The surface this nanobody covers is part helix and part loop: a helical stretch of the target, the loop that follows it, and a neighboring loop from near the start of the chain. It mixes hydrophobic side chains with charged ones and exposed backbone. The target is an antibiotic biosynthesis monooxygenase from Burkholderiales.

Target sequence: MIVVLARLAIHPTLTQQFLDTAGQLVLASRQEPGCLGYELLSEGEGRYAFLERYRDPEAAQAHRKTDHFRTLGRAMGPFIDGPLQVIQLSGIDERAEAGA

Starting nanobody: QLQLVESGGGLVQAGGSLRLSCTASGRTNIMGWFRQGPGKEREFVARIHVIAGATYYADSVKGRFTISRDNAKNTLYLQMNSLKSEDTAVYYCAARNNDFDDGESFQYSWGKGTRVTVSS

Backbone model:
Amino acid sequence: MIVVLARLAIHPTLTQQFLDTAGQLVLASRQEPGCLGYELLSEGEGRYAFLERYRDPEAAQAHRKTDHFRTLGRAMGPFIDGPLQVIQLSGIDERAEAGA
Amino acid sequence: QLQLVESGGGLVQAGGSLRLSCTASGRTNIMGWFRQGPGKEREFVARIHVIAGATYYADSVKGRFTISRDNAKNTLYLQMNSLKSEDTAVYYCAARNNDFDDGESFQYSWGKGTRVTVSS
């Protein structure tokens, strides 16, 4: 299992536009065959995170090639004001049940 | 690749003023200025959010420096007033476009720098 955590800060006057765009990205991403979960989360004070779960590294890479990621990801860029971090993590406990 | 070209550096007397310029070759969402003094690490000076117009300054320059942008010319400015000898540094323009779609758009692109020397 692959987990991606993307953390970002959004300018207060652009928050609604961000939420509308990010909401579309969440819904479209959840339809990807290898996507196990895709959530938009608040850290408070204009800070947000995407928490993404994929079956394997190929599914995580495929997400970045989708039309919805490329279109909506580009549309969110103007709303970001501050740090932008993306971290990819691999599951440690991959027993037959978790890895099946 | 985002290209950034600074200009406007030079020698100026303490208490004087200087205006730096930076032209970007492509689309930006955040632009700013950093500086590196002799024997020091590069430090933040100012940044502007292109769409919102919001500005942010380091405490050491607040009230003396003004960041601005001319959208028609795709040019970033730093108006530096009441200059002090400690403002002597190489000033770097920085910008990024925050796109998630591909490449290294999450990192700042940097200009080559323009030198500012403040004499007493």

All structures and binding effects here were inferred by computation, not measured. Residues are numbered sequentially along each chain, without an antibody numbering scheme. Each step made one or more substitutions in the template, meaning the best binder so far.

## Step 1: Arg47Gln

After Arg47Gln, the interface was predicted to be far less stable. The binder's Arg47 had formed a salt bridge with target Asp81, and the variant could not be placed on the target with any certainty. Neutral glutamine cannot supply that charge pairing, which probably helped anchor the nanobody.

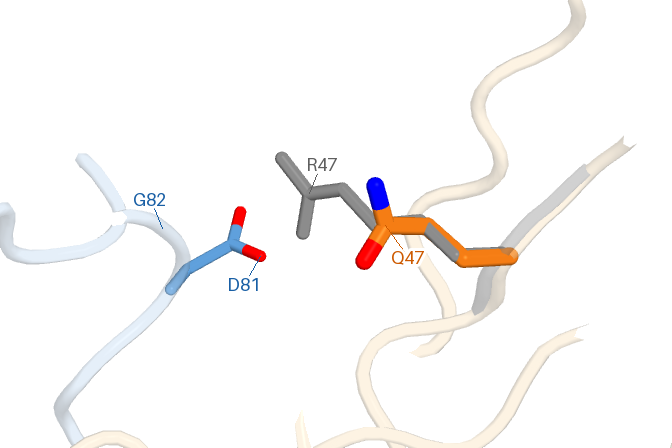
Arg47Gln laid onto the earlier design's pose, with the old side chain gray, the new one orange, and target Asp81 and Gly82 blue. Dashes in these pictures mark polar contacts in a single prediction; the text counts only contacts that most of the models share.

## Step 2: Asp101Ser

The binder with Asp101Ser was expected to bind far more avidly, and it became the template. Aspartate had rested against target Arg70 and formed a salt bridge with Arg74; serine gave up the bridge and touched Phe69 as well as Arg70.

Nearby, binder Asp99 gained a hydrogen bond to the target's Arg74 backbone, and binder Phe100 reached target Ala6 and Leu25, although hydrogen bonds to target Gly77 and Gly82 were lost. A small, neutral residue may have let the loop settle better.

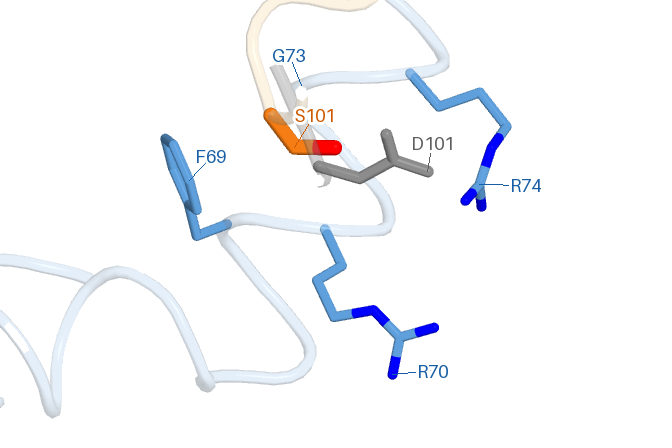
Asp101Ser beside target Phe69, Arg70, Gly73 and Arg74.

## Step 3: Ser101Thr

Ser101Thr against the template was roughly a tie in predicted binding, so serine stayed. Threonine kept serine's contacts, touched target Gly73 and added a backbone hydrogen bond with Arg64. Losses elsewhere, including the hydrogen bonds from binder Asp99 and Phe100, may have cancelled those gains.

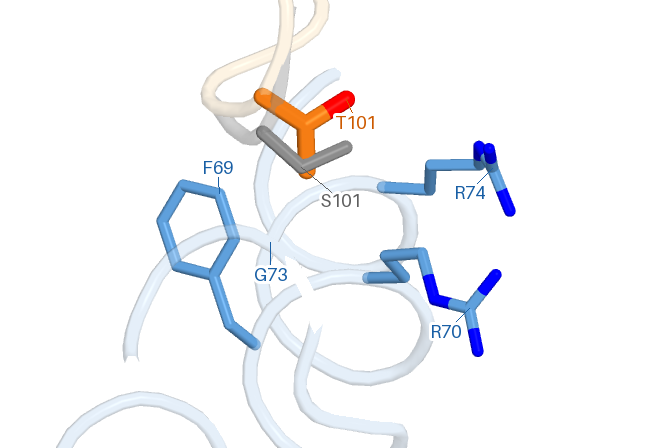
Ser101Thr with target Phe69, Arg70, Gly73 and Arg74.

## Step 4: Ala52Tyr + Ser101Met

With Ala52Tyr + Ser101Met, the modelled interface was far less stable. Alanine had lain against target His11, and serine against Phe69 and Arg70, but the variant found no reliable placement. Either larger side chain could have crowded the interface.

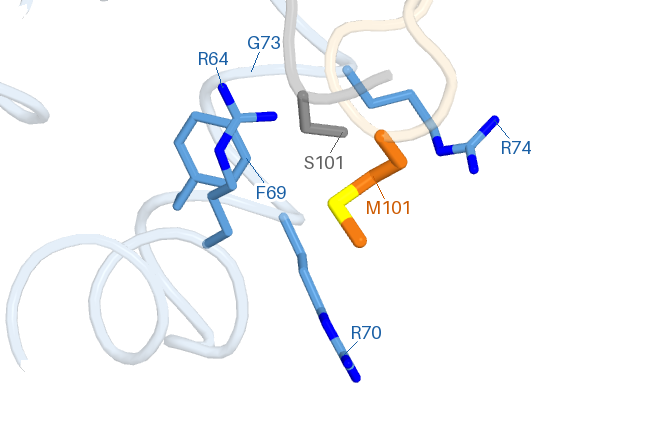
Ser101Met, from this pair, near target Arg64, Phe69, Arg70 and Arg74.

## Step 5: Phe100Ile + Gly103Pro

Phe100Ile + Gly103Pro was predicted to bind more avidly, and both substitutions were carried forward. Isoleucine kept phenylalanine's packing with target Phe69, Gly73 and Met76 and its backbone hydrogen bond to Gly73. It picked up target Ile80 while letting go of Ala6, Leu25, Phe50 and Leu84.

Binder position 103 made no lasting target contact before or after, though proline may have stiffened the loop. Neither substitution can be credited alone.

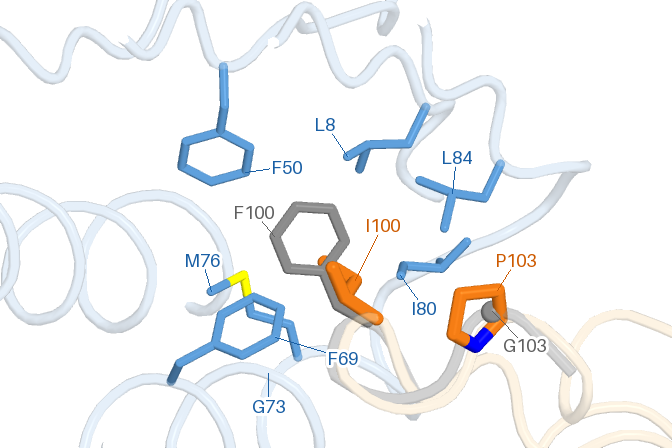
Phe100Ile + Gly103Pro with target residues including Phe69, Gly73, Met76 and Ile80.

## Step 6: His49Phe + Ala52Ser

Against His49Phe + Ala52Ser, the predicted advantage went to the template. Phenylalanine still touched target His11 and Asp81 but could not reproduce histidine's hydrogen bonds to the Pro78 and Ile80 backbone. Serine only grazed target His11, where alanine had packed, and binder Tyr56 lost its hydrogen bond to target Asp81. Both changes may have contributed.

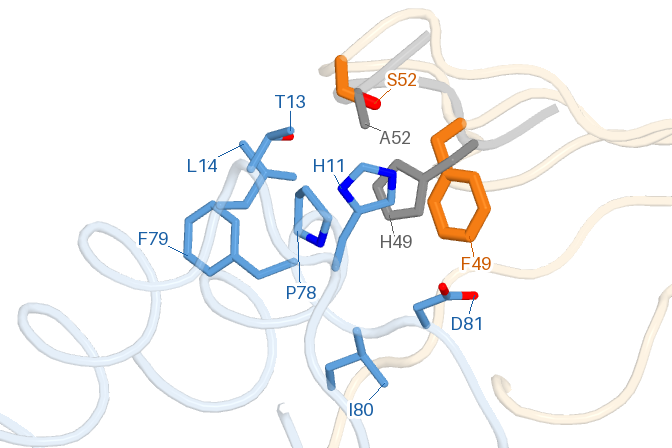
His49Phe + Ala52Ser near target His11, Pro78, Ile80 and Asp81.

## Step 7: Phe106Val

Phe106Val left the computed interface less stable. The phenylalanine ring had spanned target Ile80, Pro83 and Leu84, whereas valine reached only Leu84. Despite some new contacts elsewhere, valine was probably too short to cover this hydrophobic patch.

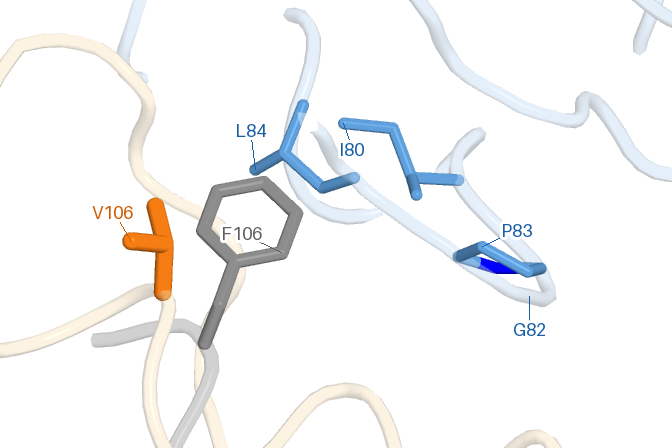
Phe106Val facing target Ile80, Gly82, Pro83 and Leu84.

## Step 8: Asn98Val

The binder with Asn98Val was expected to bind less avidly than the template. Asparagine had both touched target Ile80 and hydrogen-bonded to its backbone. Valine lay against target Gly77 and Ile80 without that bond, and binder Ile100 lost contact with target Phe69. The new packing apparently did not repay the losses.

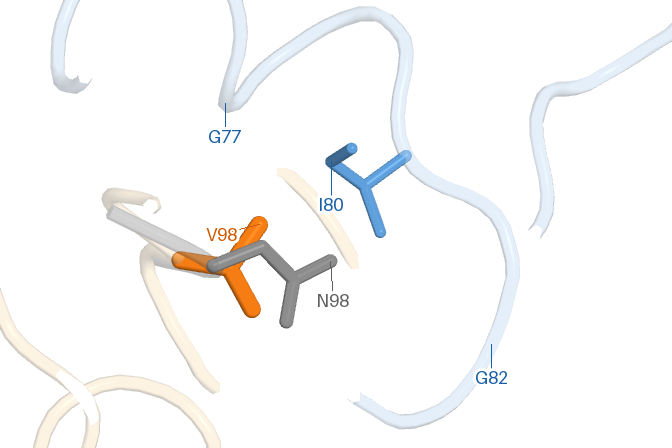
Asn98Val beside target Gly77, Ile80 and Gly82.

## Step 9: Asn98Ile

Asn98Ile came out about even with the template in predicted binding, and asparagine was retained. Like valine, isoleucine gave up the hydrogen bond and met target Gly77 and Ile80, but here binder Ile100 stayed on target Phe69. Its extra carbon may have buried enough surface to offset the missing bond.

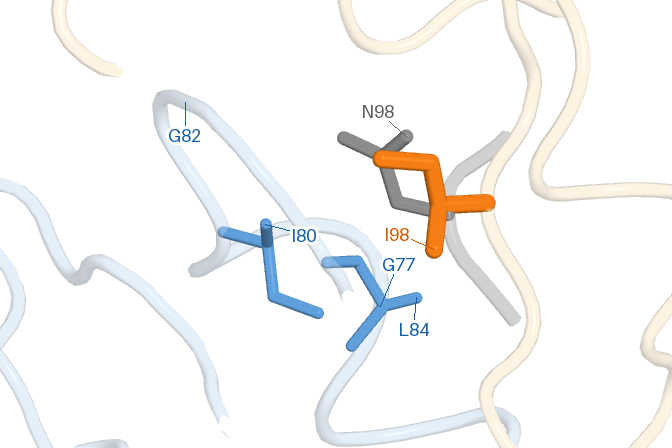
Asn98Ile beside target Gly77, Ile80, Gly82 and Leu84.

## Step 10: Ser101Lys + Phe106Met

After Ser101Lys + Phe106Met, the interface was predicted to be much less stable. Lysine lost serine's contact with target Phe69 and brought a positive charge close to Arg74. Methionine kept only target Leu84 from the ring's patch, and hydrogen bonds from binder Asp99 and Ile100 disappeared. Repulsion and poorer packing plausibly acted together.

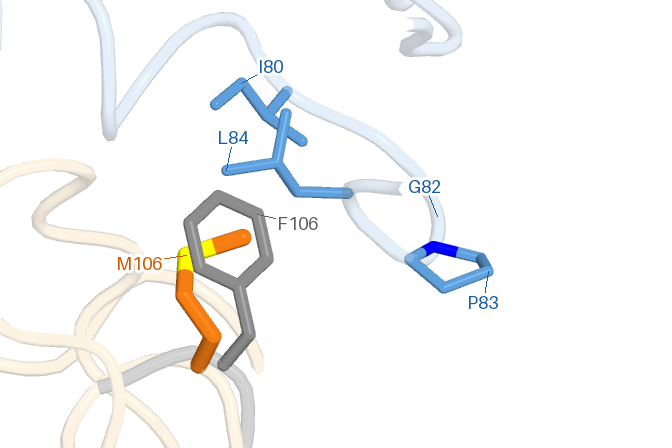
Phe106Met, from this pair, with target Ile80, Pro83 and Leu84.

## Step 11: Ser101Gln

Ser101Gln was modelled as binding less avidly than the template. Glutamine touched target Phe69 and Arg70 just as serine had, but binder Asp99 and Ile100 lost their hydrogen bonds to the target helix. The longer side chain may have nudged its neighbors out of place.

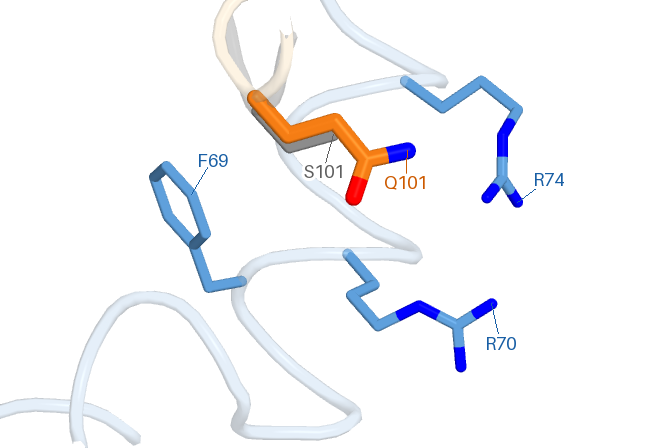
Ser101Gln next to target Phe69, Arg70 and Arg74.

## Step 12: Ile100Tyr + Ser101Trp

Compared with Ile100Tyr + Ser101Trp, the template held a large predicted advantage. Tyrosine reached target Ala6, Phe50 and Leu84 but lost isoleucine's Ile80 contact and backbone bond to Gly73. Tryptophan found no partners beyond serine's, while binder Tyr56 and Asp99 lost hydrogen bonds. The combined bulk probably displaced the loop.

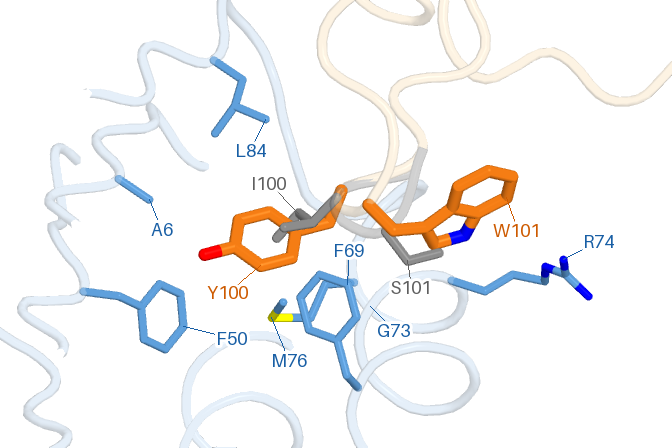
Ile100Tyr + Ser101Trp among target Ala6, Phe50, Phe69, Gly73 and Met76.

## Step 13: His49Thr

His49Thr made the modelled interface less stable. Threonine only brushed target His11 and Asp81, where histidine had packed, and the hydrogen bonds to the target's Pro78 and Ile80 backbone were gone. Though polar, threonine seemed too short to reach those partners.

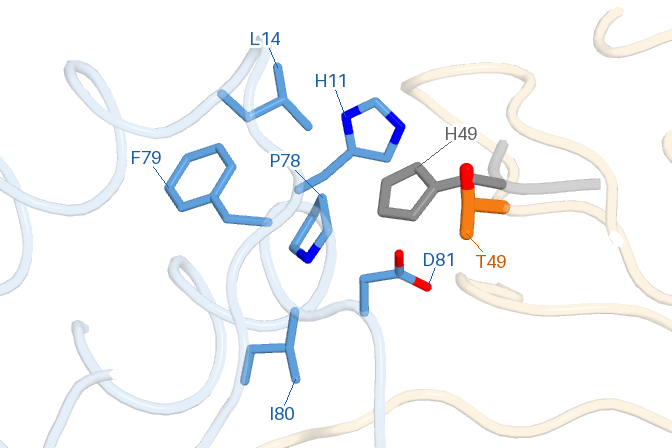
His49Thr near target His11, Pro78, Ile80 and Asp81.

## Step 14: Ile51Leu

The binder with Ile51Leu was expected to bind more avidly, and it became the template. Leucine kept isoleucine's contacts with target Leu14 and Pro78 and added Phe79. The side chains are the same size, but leucine branches farther from the backbone, which likely suited this hydrophobic spot.

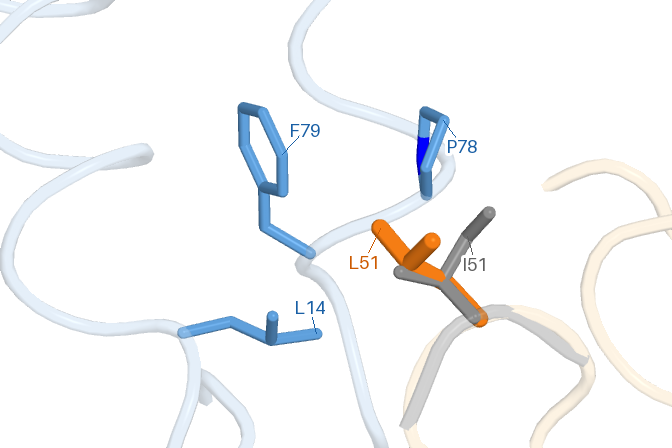
Ile51Leu against target Leu14, Pro78 and Phe79.

## Step 15: Ser101Met

For Ser101Met alone, predicted binding favored the template. Methionine touched the same target residues as serine, Phe69 and Arg70, while binder Tyr56 and Asp99 lost their hydrogen bonds. As with glutamine, extra length appeared to disturb other contacts.

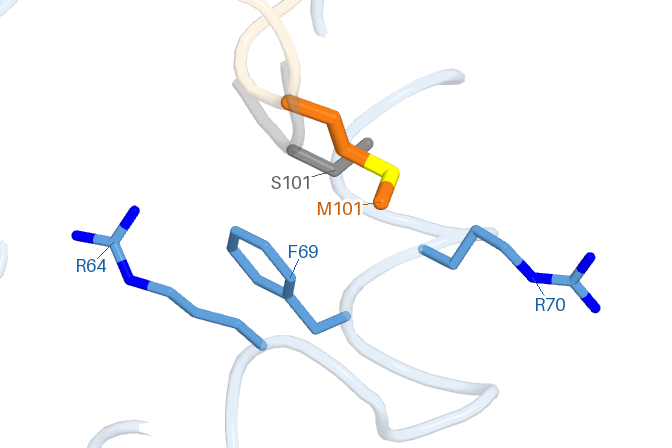
Ser101Met with target Arg64, Phe69 and Arg70.

## Step 16: Phe106Asn

The interface after Phe106Asn was computed to be less stable. Asparagine held on to target Leu84 but lost Ile80 and Pro83, with no changes elsewhere. This echoed valine and suggested that the patch needed a broad, nonpolar side chain.

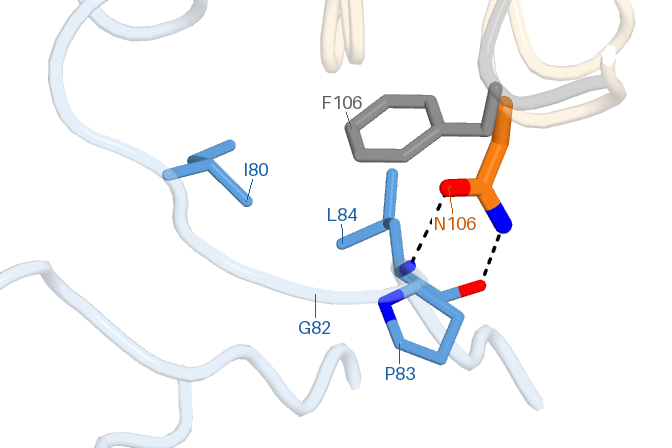
Phe106Asn facing target Ile80, Gly82, Pro83 and Leu84.

## Step 17: Arg27His + Arg96Tyr

Arg27His + Arg96Tyr was predicted to bind far less avidly than the template. Histidine removed a like charge near target Arg74 and made no steady contact, while tyrosine, like the arginine it replaced, only skimmed target Gly82. Binder Asp99 even gained a salt bridge with target Arg74. These contacts do not explain the drop.

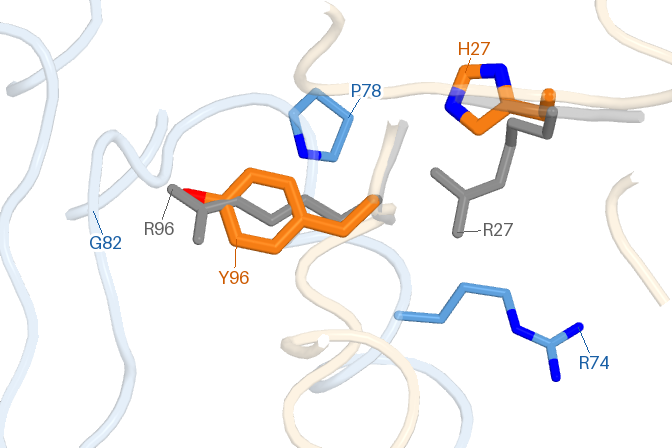
Arg27His + Arg96Tyr with target Arg74, Pro78 and Gly82.

## Step 18: Asn29Trp + His49Phe

Against Asn29Trp + His49Phe, the computed advantage lay with the template. Tryptophan touched target Gly77 and Pro78, as asparagine had. Phenylalanine added packing with target Ile80 but again lacked histidine's hydrogen bonds, and binder Tyr56 again lost its bond to target Asp81. That repetition points toward His49Phe, although it was never tested alone.

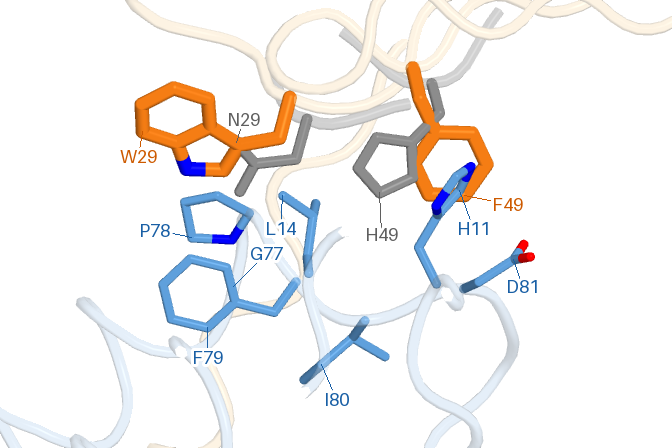
Asn29Trp + His49Phe near target His11, Gly77, Pro78, Ile80 and Asp81.

## What this target wants

The best design was the template from step 14, carrying Ile51Leu + Phe100Ile + Asp101Ser + Gly103Pro. Its interface was modelled with confidence, and its predicted binding was far better than the start's.

Final nanobody: QLQLVESGGGLVQAGGSLRLSCTASGRTNIMGWFRQGPGKEREFVARIHVLAGATYYADSVKGRFTISRDNAKNTLYLQMNSLKSEDTAVYYCAARNNDISDPESFQYSWGKGTRVTVSS

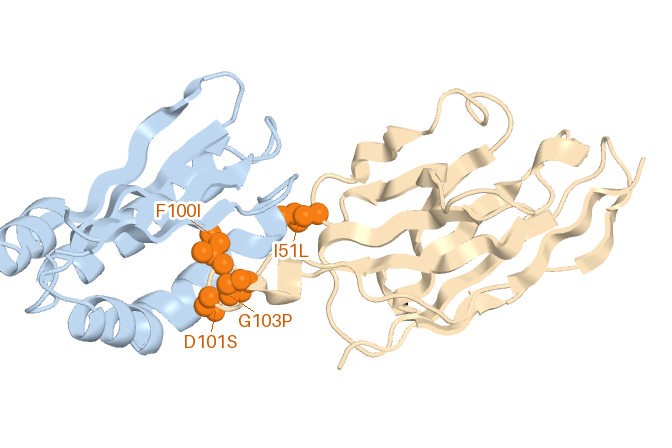
The whole final complex, with the target pale blue, the binder pale orange, and side chains that differ from the start as orange spheres.

Around target Asp81, the predictions favor polar partners: binder Arg47 for the salt bridge, Tyr56 for a hydrogen bond, and His49 to reach the nearby backbone. On the hydrophobic patches they favor matched shapes, with leucine at binder position 51 against target Leu14, Pro78 and Phe79, and phenylalanine at binder position 106 across target Ile80, Pro83 and Leu84. Binder position 98 accepts asparagine or isoleucine more readily than valine.

Along the target helix, they favor a small, neutral serine or threonine at binder position 101, and isoleucine at 100 together with proline at 103. They argue against long or charged residues at 101, smaller side chains at 106, replacing binder Arg27 and Arg96 together with histidine and tyrosine, and giving up the charge at 47 or the hydrogen bonds at 49.